Mutational analysis of a minibinder against bacterial 6-carboxy-5,6,7,8-tetrahydropterin synthase

The target is bacterial 6-carboxy-5,6,7,8-tetrahydropterin synthase.

Target sequence: MILVRKYSFQAARKLTKIAPDHICANLHGHTFHITIRIEGPINKKNDFVMDFYDIDKIFNKSVFNLLDHKYLNDIKGLESPTTENLAKWIWNKLVKKLPILKEVNVFENDVYGCVYKGD

Starting binder sequence: MRERAIEILRRLARGERVSEEEYEVLAEVAKELRKKRLLSPPDDLIIMVAVKHQKGIPITKQIVLNFAGGFSEELRDLFPGAKPVPR

Predicted structure:
């Protein structure tokens, strides 16, 4: 059974490896839409794969509270904060505490995003 | 106070200067908004501008428009000159 949980947060960034006159090389922001997918058996004790409350505690502590309304470039591992690098960073913050994690989606708007499934 | 904070943001987005007292209004409203579970797009912009000002970042017209344009379609509609940010 696959569980799907969606989150959102706002953050500021500059893209550092593009032309200096590009709009994205200047301070700007996005509402980032995160979807995580976790896969496991339904537990006979409570008929859950995992309680969403426990998923949310892990995500909030490891990801949301570190990123929300922050400047991403100041965060270790996000000095070049592309959507691709953000997806990898989120995976790495979650995977040890959430070993059943299968996928991280990061969308920087309604249209553009990336999917990371681990290495 | 929230409506006053939104008008301060509109003035910044037009390139107008605002006083330190007006930045204090943004900071006060942002503090109250952070107590809420659900925020609207204008609330998120209030918080972001207040936080960046508190960090010592000069708040220019272009910074406000770049935040509004990147956050949502609603903010692009509310703030003339805000455009989608591609990355």
């Amino acid at each position: 059974m696959i569980l799907v949980r969606k989150y959102s947060f706002q953050a500021a960034r500059k893209l550092t490896k593009i032309a200096p006159d590009h709009i994205c090389a200047n301070l700007h922001g996005h509402t980032f839409h995160i979807t995580i997918r976790i896969e496991g058996p339904i537990n006979k004790k409570n008929d859950f794969v995992m309680d969403f409350y426990d998923i949310d505690k892990i995500f909030n502590k490891s990801v949301f509270n570190l990123l929300d309304h922050k400047y991403l470039n100041d965060i270790k591992g996000l000095e070049s904060p592309t959507t691709e690098n953000l997806a990898k960073w989120i995976w790495n913050k979650l995977v040890k505490k959430l070993p059943i994690l299968k996928e991280v989606n990061v969308f920087e708007n309604d249209v553009y995003g990336c999917v990371y499934k681990g290495d | 106070m929230r409506e006053r904070a939104i008008e301060i943001l509109r003035r910044l987005a037009r390139g107008e200067r605002v006083s330190e007292e007006e930045y204090e209004v943004l900071a006060e409203v942002a503090k109250e908004l952070r107590k809420k579970r659900l925020l609207s797009p204008p609330d998120d912009l209030i918080i972001m501008v207040a936080v960046k000002h508190q960090k010592g970042i000069p708040i220019t017209k272009q910074i406000v428009l770049n935040f509004a344009g990147g956050f949502s379609e609603e903010l692009r509609d509310l703030f003339p000159g805000a455009k989608p940010v591609p990355r």

All structures and effects on binding are computed estimates, and none has been tested experimentally.

Step 1. I57->L and P86->R alter two binder loops. I57 only grazes target L27, while P86 rests against target I23 and C24. The variant is predicted to bind much more weakly than its parent, the starting design, which is retained. R86 contacts target Y112 instead, and the binder's terminal R87 loses contact with target R13 and L15. The tail rearranges, but the contacts do not establish which mutation causes the loss.

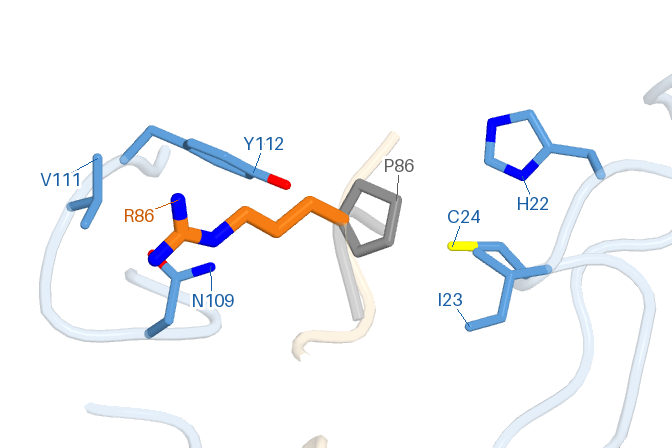
P86->R near target I23, C24 and Y112, with the old side chain gray, the new one orange and target residues blue. The close-ups each come from a single predicted structure, whose polar contacts are dashed; a bond that most other predictions lack is treated as absent in the text.

Step 2. D44->S, I47->L and M48->R in binder helix 3 accompany N66->V in helix 4. Together, the first three positions cover target Q10, A11, A12 and H69, while N66 hydrogen-bonds to the backbone of target L27. Should these mutations be adopted, the target is expected to be held far more weakly, so the parent stays. The variant cannot be placed reliably. Burying a charge at position 48 and removing the N66 amide are both plausible causes.

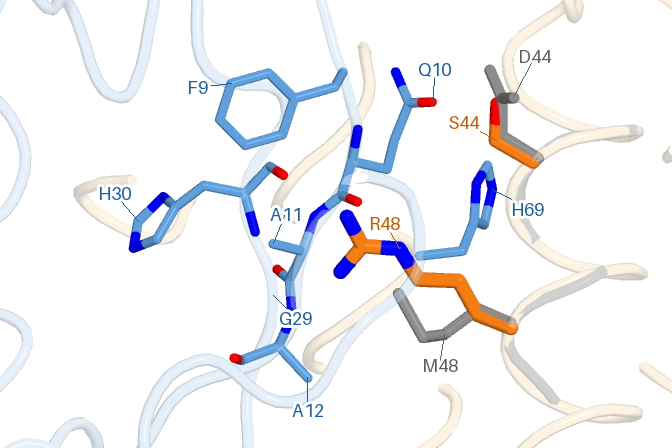
M48->R and D44->S, laid onto the parent's pose, near target Q10, A11, A12 and H69.

Step 3. P42->L, D44->E and K52->A in helix 3 join G70->E in helix 4. Binder D44 engages target Q10 and H69, P42 has no stable partner, and K52 and G70 only brush the target, the latter around G29 and H30. With these mutations, the modeled binder grips the target much worse, and they are dropped. No dependable binding geometry emerges. One possibility is that a glutamate does not fit where the glycine lies.

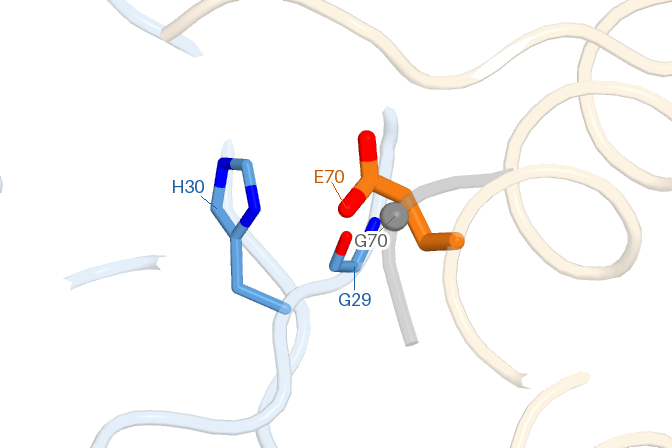
G70->E beside target G29 and H30.

Step 4. K52->F is paired with F71->L in helix 4. Binder K52 skims target A12, H69, K70 and Y71, while F71 lies against target Q10, G29 and H30. The variant is predicted to bind much more strongly and becomes the parent. F52 settles against target A12, L27, K70 and Y71, and binder K55 gains a salt bridge to target D74. L71 keeps target Q10 and H30 but loses G29. Removing a positive charge beside target K70 may help, although neither mutation is tested alone.

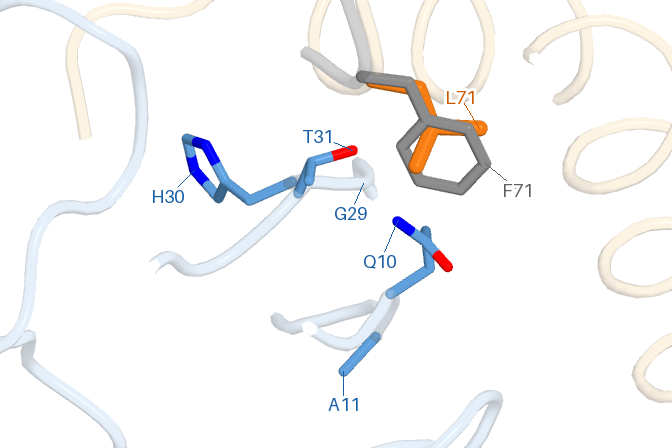
F71->L among target Q10, G29, H30 and T31.

Step 5. K55->R in helix 3 accompanies R87->A. Binder K55 contacts target Y71 and D74, and R87 forms salt bridges with target E84 and E108. Should this pair be adopted, the predicted hold on the target becomes far weaker, so the parent stands. R55 preserves the lysine's contacts, whereas A87 loses both salt bridges and its backbone hydrogen bonds, touching only target Y112. The loss of this charged anchor is the likelier cause.

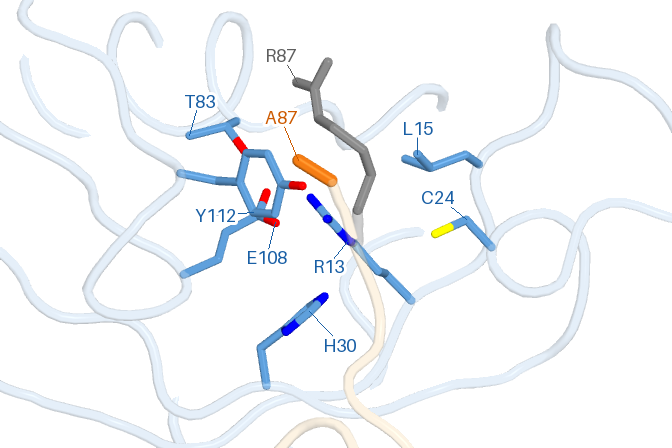
R87->A near target R13, H30, E108 and Y112.

Step 6. L33->V changes a helix 2 residue with no stable target contact, and L71->F reverts a residue that touches target Q10 and H30. With both, the binder is predicted to grip the target better, and this variant becomes the parent. F71 regains target G29, suggesting that a flat ring covers this glycine better than leucine does. An indirect contribution from V33 cannot be excluded.

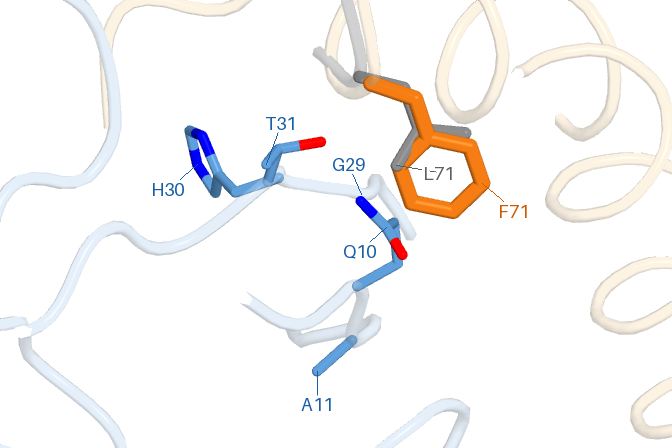
L71->F among target Q10, G29, H30 and T31.

Step 7. The mutations are L39->I, I47->L, F52->Y and F71->M. Binder loop residue L39 grazes target H69, which I47 contacts more fully. F52 meets target A12, L27 and Y71, and F71 covers target Q10, G29 and H30. The variant is expected to bind much more weakly than the parent and is discarded. Its position on the target is uncertain, so contacts cannot explain the loss, though removing the F71 ring may contribute.

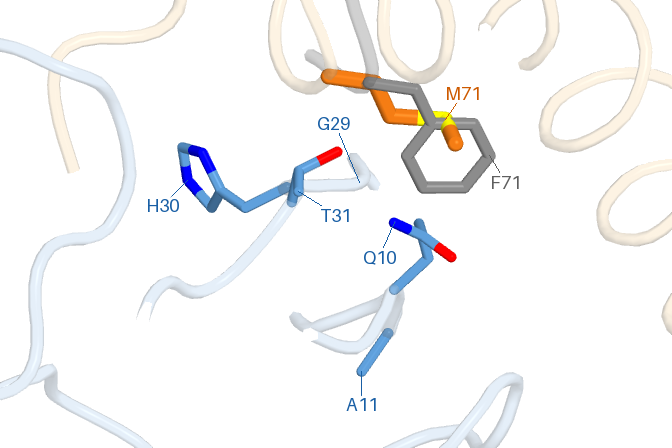
F71->M near target Q10, G29, H30 and T31.

Step 8. M48->Y, I63->M, F71->V and P86->V are combined. Binder M48 touches target A11, A12 and H69, and I63 in helix 4 touches target L27. F71 covers target Q10, G29 and H30, and P86 meets target I23 and C24. Should the set be adopted, the target is predicted to be held far more loosely, so the parent remains. Y48 adds hydrogen bonds to the target backbone, but V71 loses target Q10 and H30, and binder N66 loses its bond to target L27. The new bonds apparently cannot offset the disrupted fit.

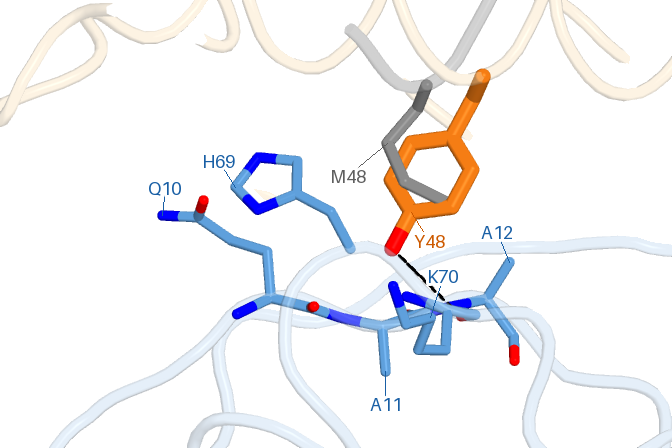
M48->Y among target Q10, A11, A12, H69 and K70.

Step 9. P42->I and P86->R replace two binder prolines, the first without a stable partner and the second against target I23 and C24. With these mutations, the modeled grip is about the same, and the parent is kept. R86 makes only glancing contacts, while binder V85 picks up target I23. This neighbor may compensate for the missing proline.

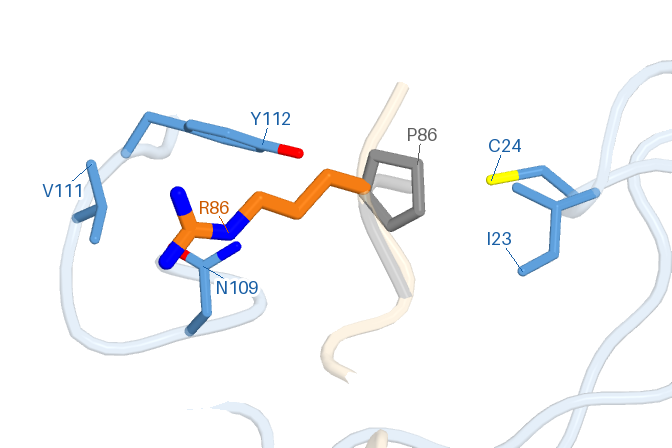
P86->R near target I23, C24, N109, V111 and Y112.

Step 10. D44->L accompanies G70->Y. Binder D44 contacts target Q10 and hydrogen-bonds to target H69, while G70 skims target G29, H30 and T31. The variant is predicted to show much weaker binding than the parent and is dropped. Modeling yields no reliable complex. Leucine cannot form a side-chain hydrogen bond, and tyrosine may crowd the target backbone, so either could be responsible.

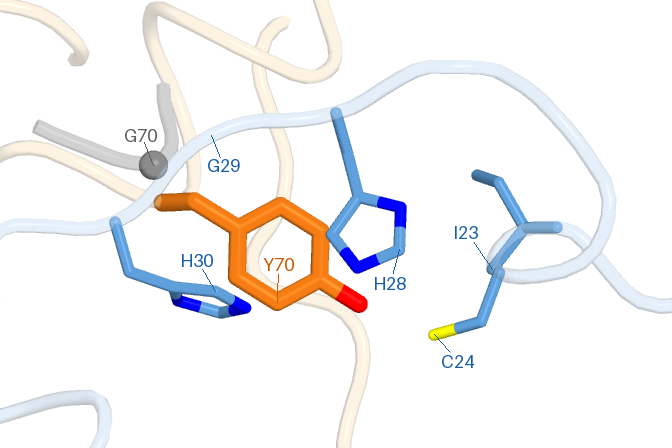
G70->Y near target H28, G29 and H30.

Step 11. I47->Y and G70->H change the binder residues lying against target H69 and close to target G29, respectively. Should both be adopted, a far weaker hold is expected, so the parent is unchanged. The binding geometry is again uncertain. Every replacement of G70 so far coincides with a large loss, suggesting that there is little room there, although each comes with other mutations.

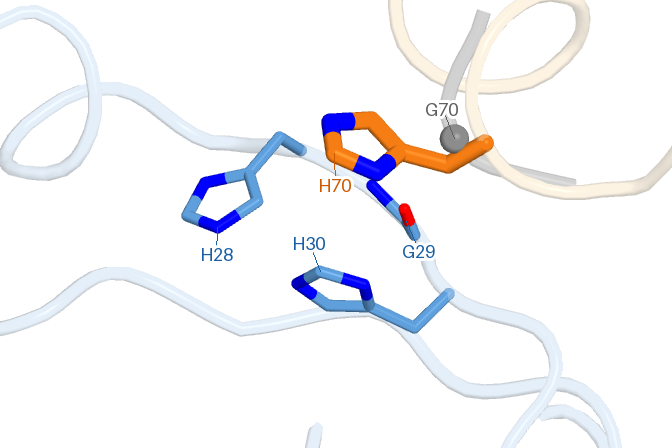
G70->H beside target H28, G29 and H30.

Step 12. F67->H in helix 4 is paired with R87->N. Binder F67 lies against target A12, L27 and H28, and R87 pairs with target E84 and E108. With these mutations, the binder is computed to grip much worse, and the parent stays. H67 keeps the ring's contacts, and N87 still makes backbone hydrogen bonds but no salt bridges. The missing charge, a more polar ring beside target L27, or both could account for this.

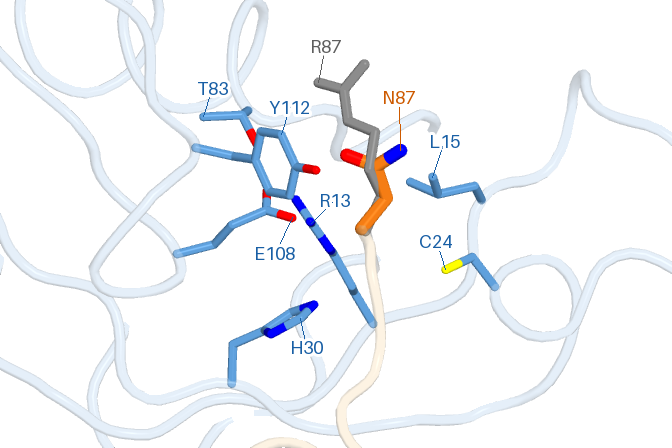
R87->N near target C24, H30 and E108.

Step 13. N66->S and F71->A shorten two helix 4 side chains. Binder N66 bonds to the backbone of target L27, and F71 covers target Q10, G29 and H30. The variant is expected to bind far more weakly than the parent and is not kept. S66 loses the hydrogen bond, and A71 retains only its backbone bond to target T31. Binder M48, F52 and F67 also lose contacts, consistent with a wider loosening of the interface.

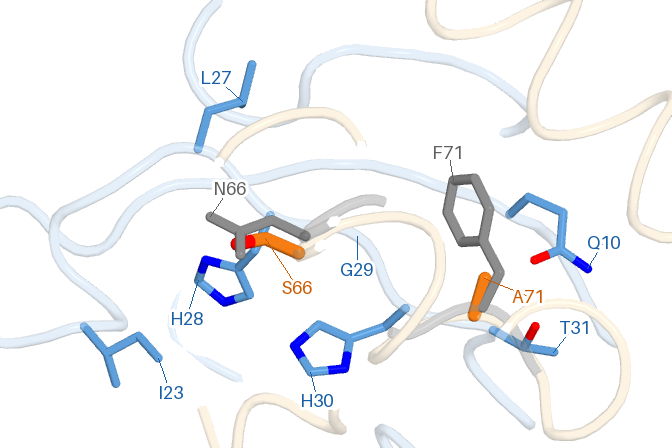
F71->A and N66->S near target Q10, L27, H28, H30 and T31.

Step 14. K36->R changes a binder loop residue with no lasting target contact, and P86->R again replaces the proline against target I23 and C24. Should these be adopted, the target is predicted to be held about equally tightly, and the parent is retained. As in step 9, R86 only brushes the surface and binder V85 reaches target I23. Arginine thus appears tolerated here in this parent.

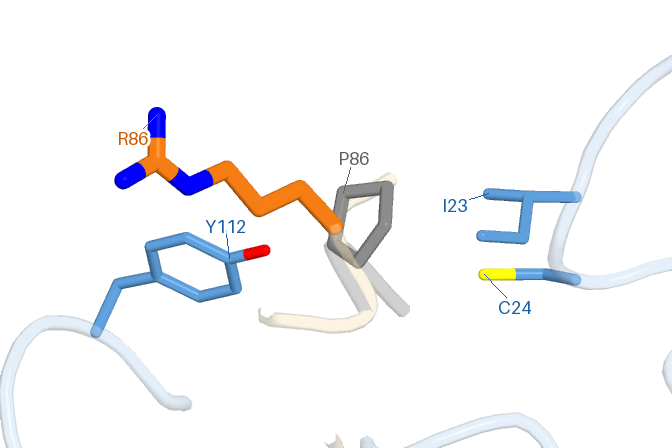
P86->R near target I23, C24 and Y112.

Step 15. M48->Q accompanies R87->L. Binder M48 touches target A11, A12 and H69, and R87 bridges target E84 and E108. With this pair, the modeled binder grips the target worse, so neither is carried forward. Q48 bonds to the backbone of target H69 but leaves both alanines, while L87 keeps the backbone bonds without the salt bridges. Reduced nonpolar contact and lost charge pairing are both plausible costs.

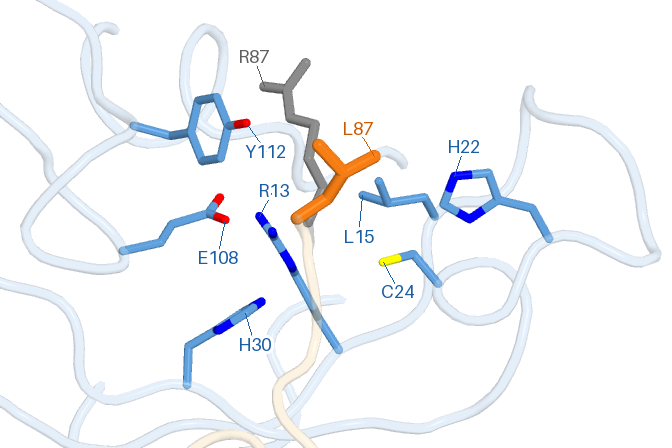
R87->L near target R13, C24, H30 and E108.

Step 16. D44->E and F52->Q alter helix 3, where D44 engages target Q10 and H69, and F52 meets target A12, L27 and Y71. The variant is predicted to bind on par with the parent, which is kept. E44 hydrogen-bonds to target Q10, while Q52 makes only light contact. Either E44 offsets the loss of the ring, or position 52 mainly benefits from no longer being lysine.

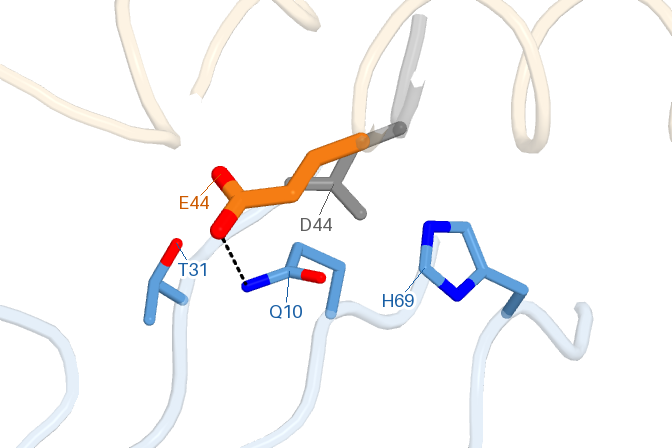
D44->E near target Q10, T31 and H69.

Step 17. F52->V, I57->L, I63->T and P86->R are combined. Binder F52 and I63 both touch target L27, I57 has no stable partner, and P86 meets target I23 and C24. Should all four be adopted, the target is expected to be held more tightly, and the variant becomes the parent. V52 and T63 keep target L27, L57 now reaches target L27 and Y71, and R86 stays peripheral. The smaller V52 may make room for L57, which only grazes the target in step 1, but no mutation is isolated.

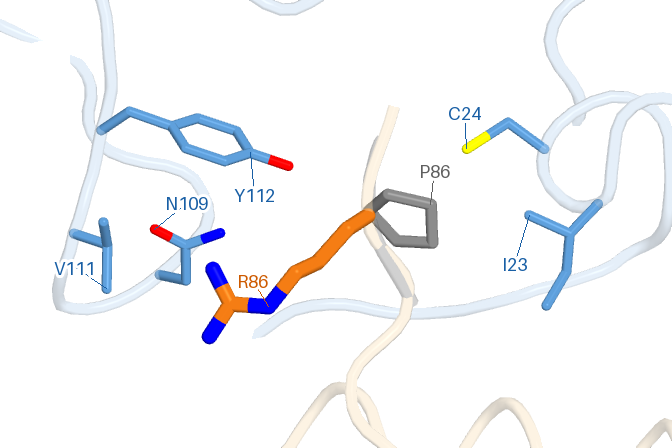
P86->R near target I23, C24, N109, V111 and Y112.

Step 18. V51->S in helix 3 accompanies N66->M. Binder V51 grazes target H69, while N66 contacts target H28 and bonds to the backbone of target L27. With these mutations, the predicted grip is worse, and the parent stands. S51 gains a hydrogen bond to the backbone of target H69. M66 touches target I23 and H28 but cannot replace the amide's bond, and binder L57 loses target L27. As in steps 2 and 13, removing that amide may contribute.

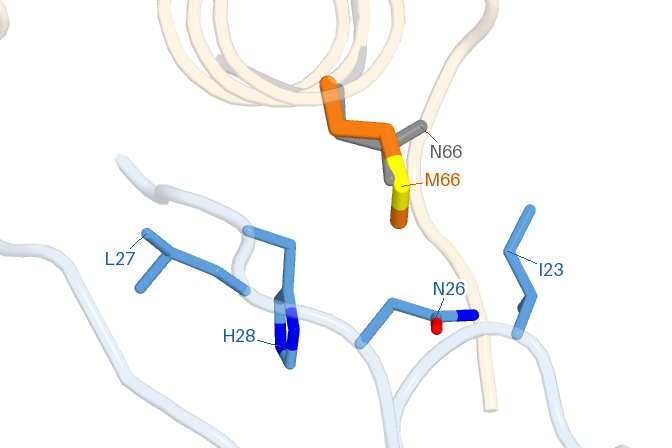
N66->M near target I23, N26, L27 and H28.

The best design is the step 17 variant, which is predicted to bind far better than the starting design. It carries L33->V, K52->V, I57->L, I63->T and P86->R.

Final binder sequence: MRERAIEILRRLARGERVSEEEYEVLAEVAKEVRKKRLLSPPDDLIIMVAVVHQKGLPITKQTVLNFAGGFSEELRDLFPGAKPVRR

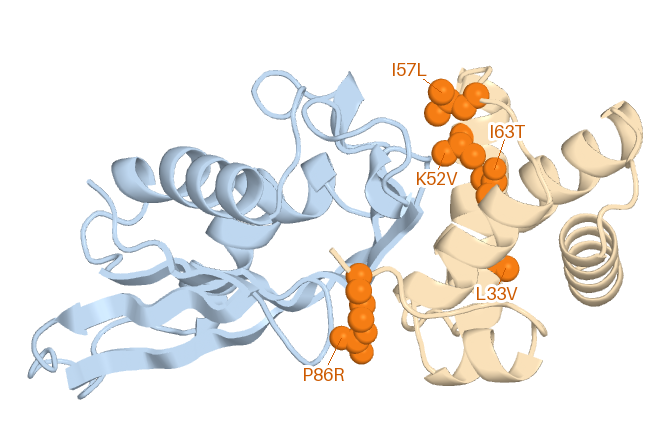
The final complex, with the target pale blue, the binder pale orange and the side chains that differ from the start shown as orange spheres.

The predictions favor an interface carried by binder helices 3 and 4 and the C-terminal tail, although preferences at single positions are inferred from combined mutations. In helix 4, they favor phenylalanine at 67 and 71 to cover target Q10, A12 and L27 through H30, asparagine at 66 to bond to the target backbone, and glycine at 70, where space appears tight. In helix 3, they favor an acidic residue at 44 near target Q10 and H69, nonpolar I47 and M48 against target H69 and its surroundings, and a basic residue at 55 facing target D74. Around target L27 and Y71, an uncharged binder residue at 52 is preferred, with V52 and L57 paired in the best design. In the tail, arginine at 87 complements target E84 and E108, while position 86 can accept proline or arginine, depending on the rest of the design. The predictions argue against lysine at 52, bulky side chains at 70, and replacing binder M48, N66, F71 or R87, even when the substitute adds hydrogen bonds.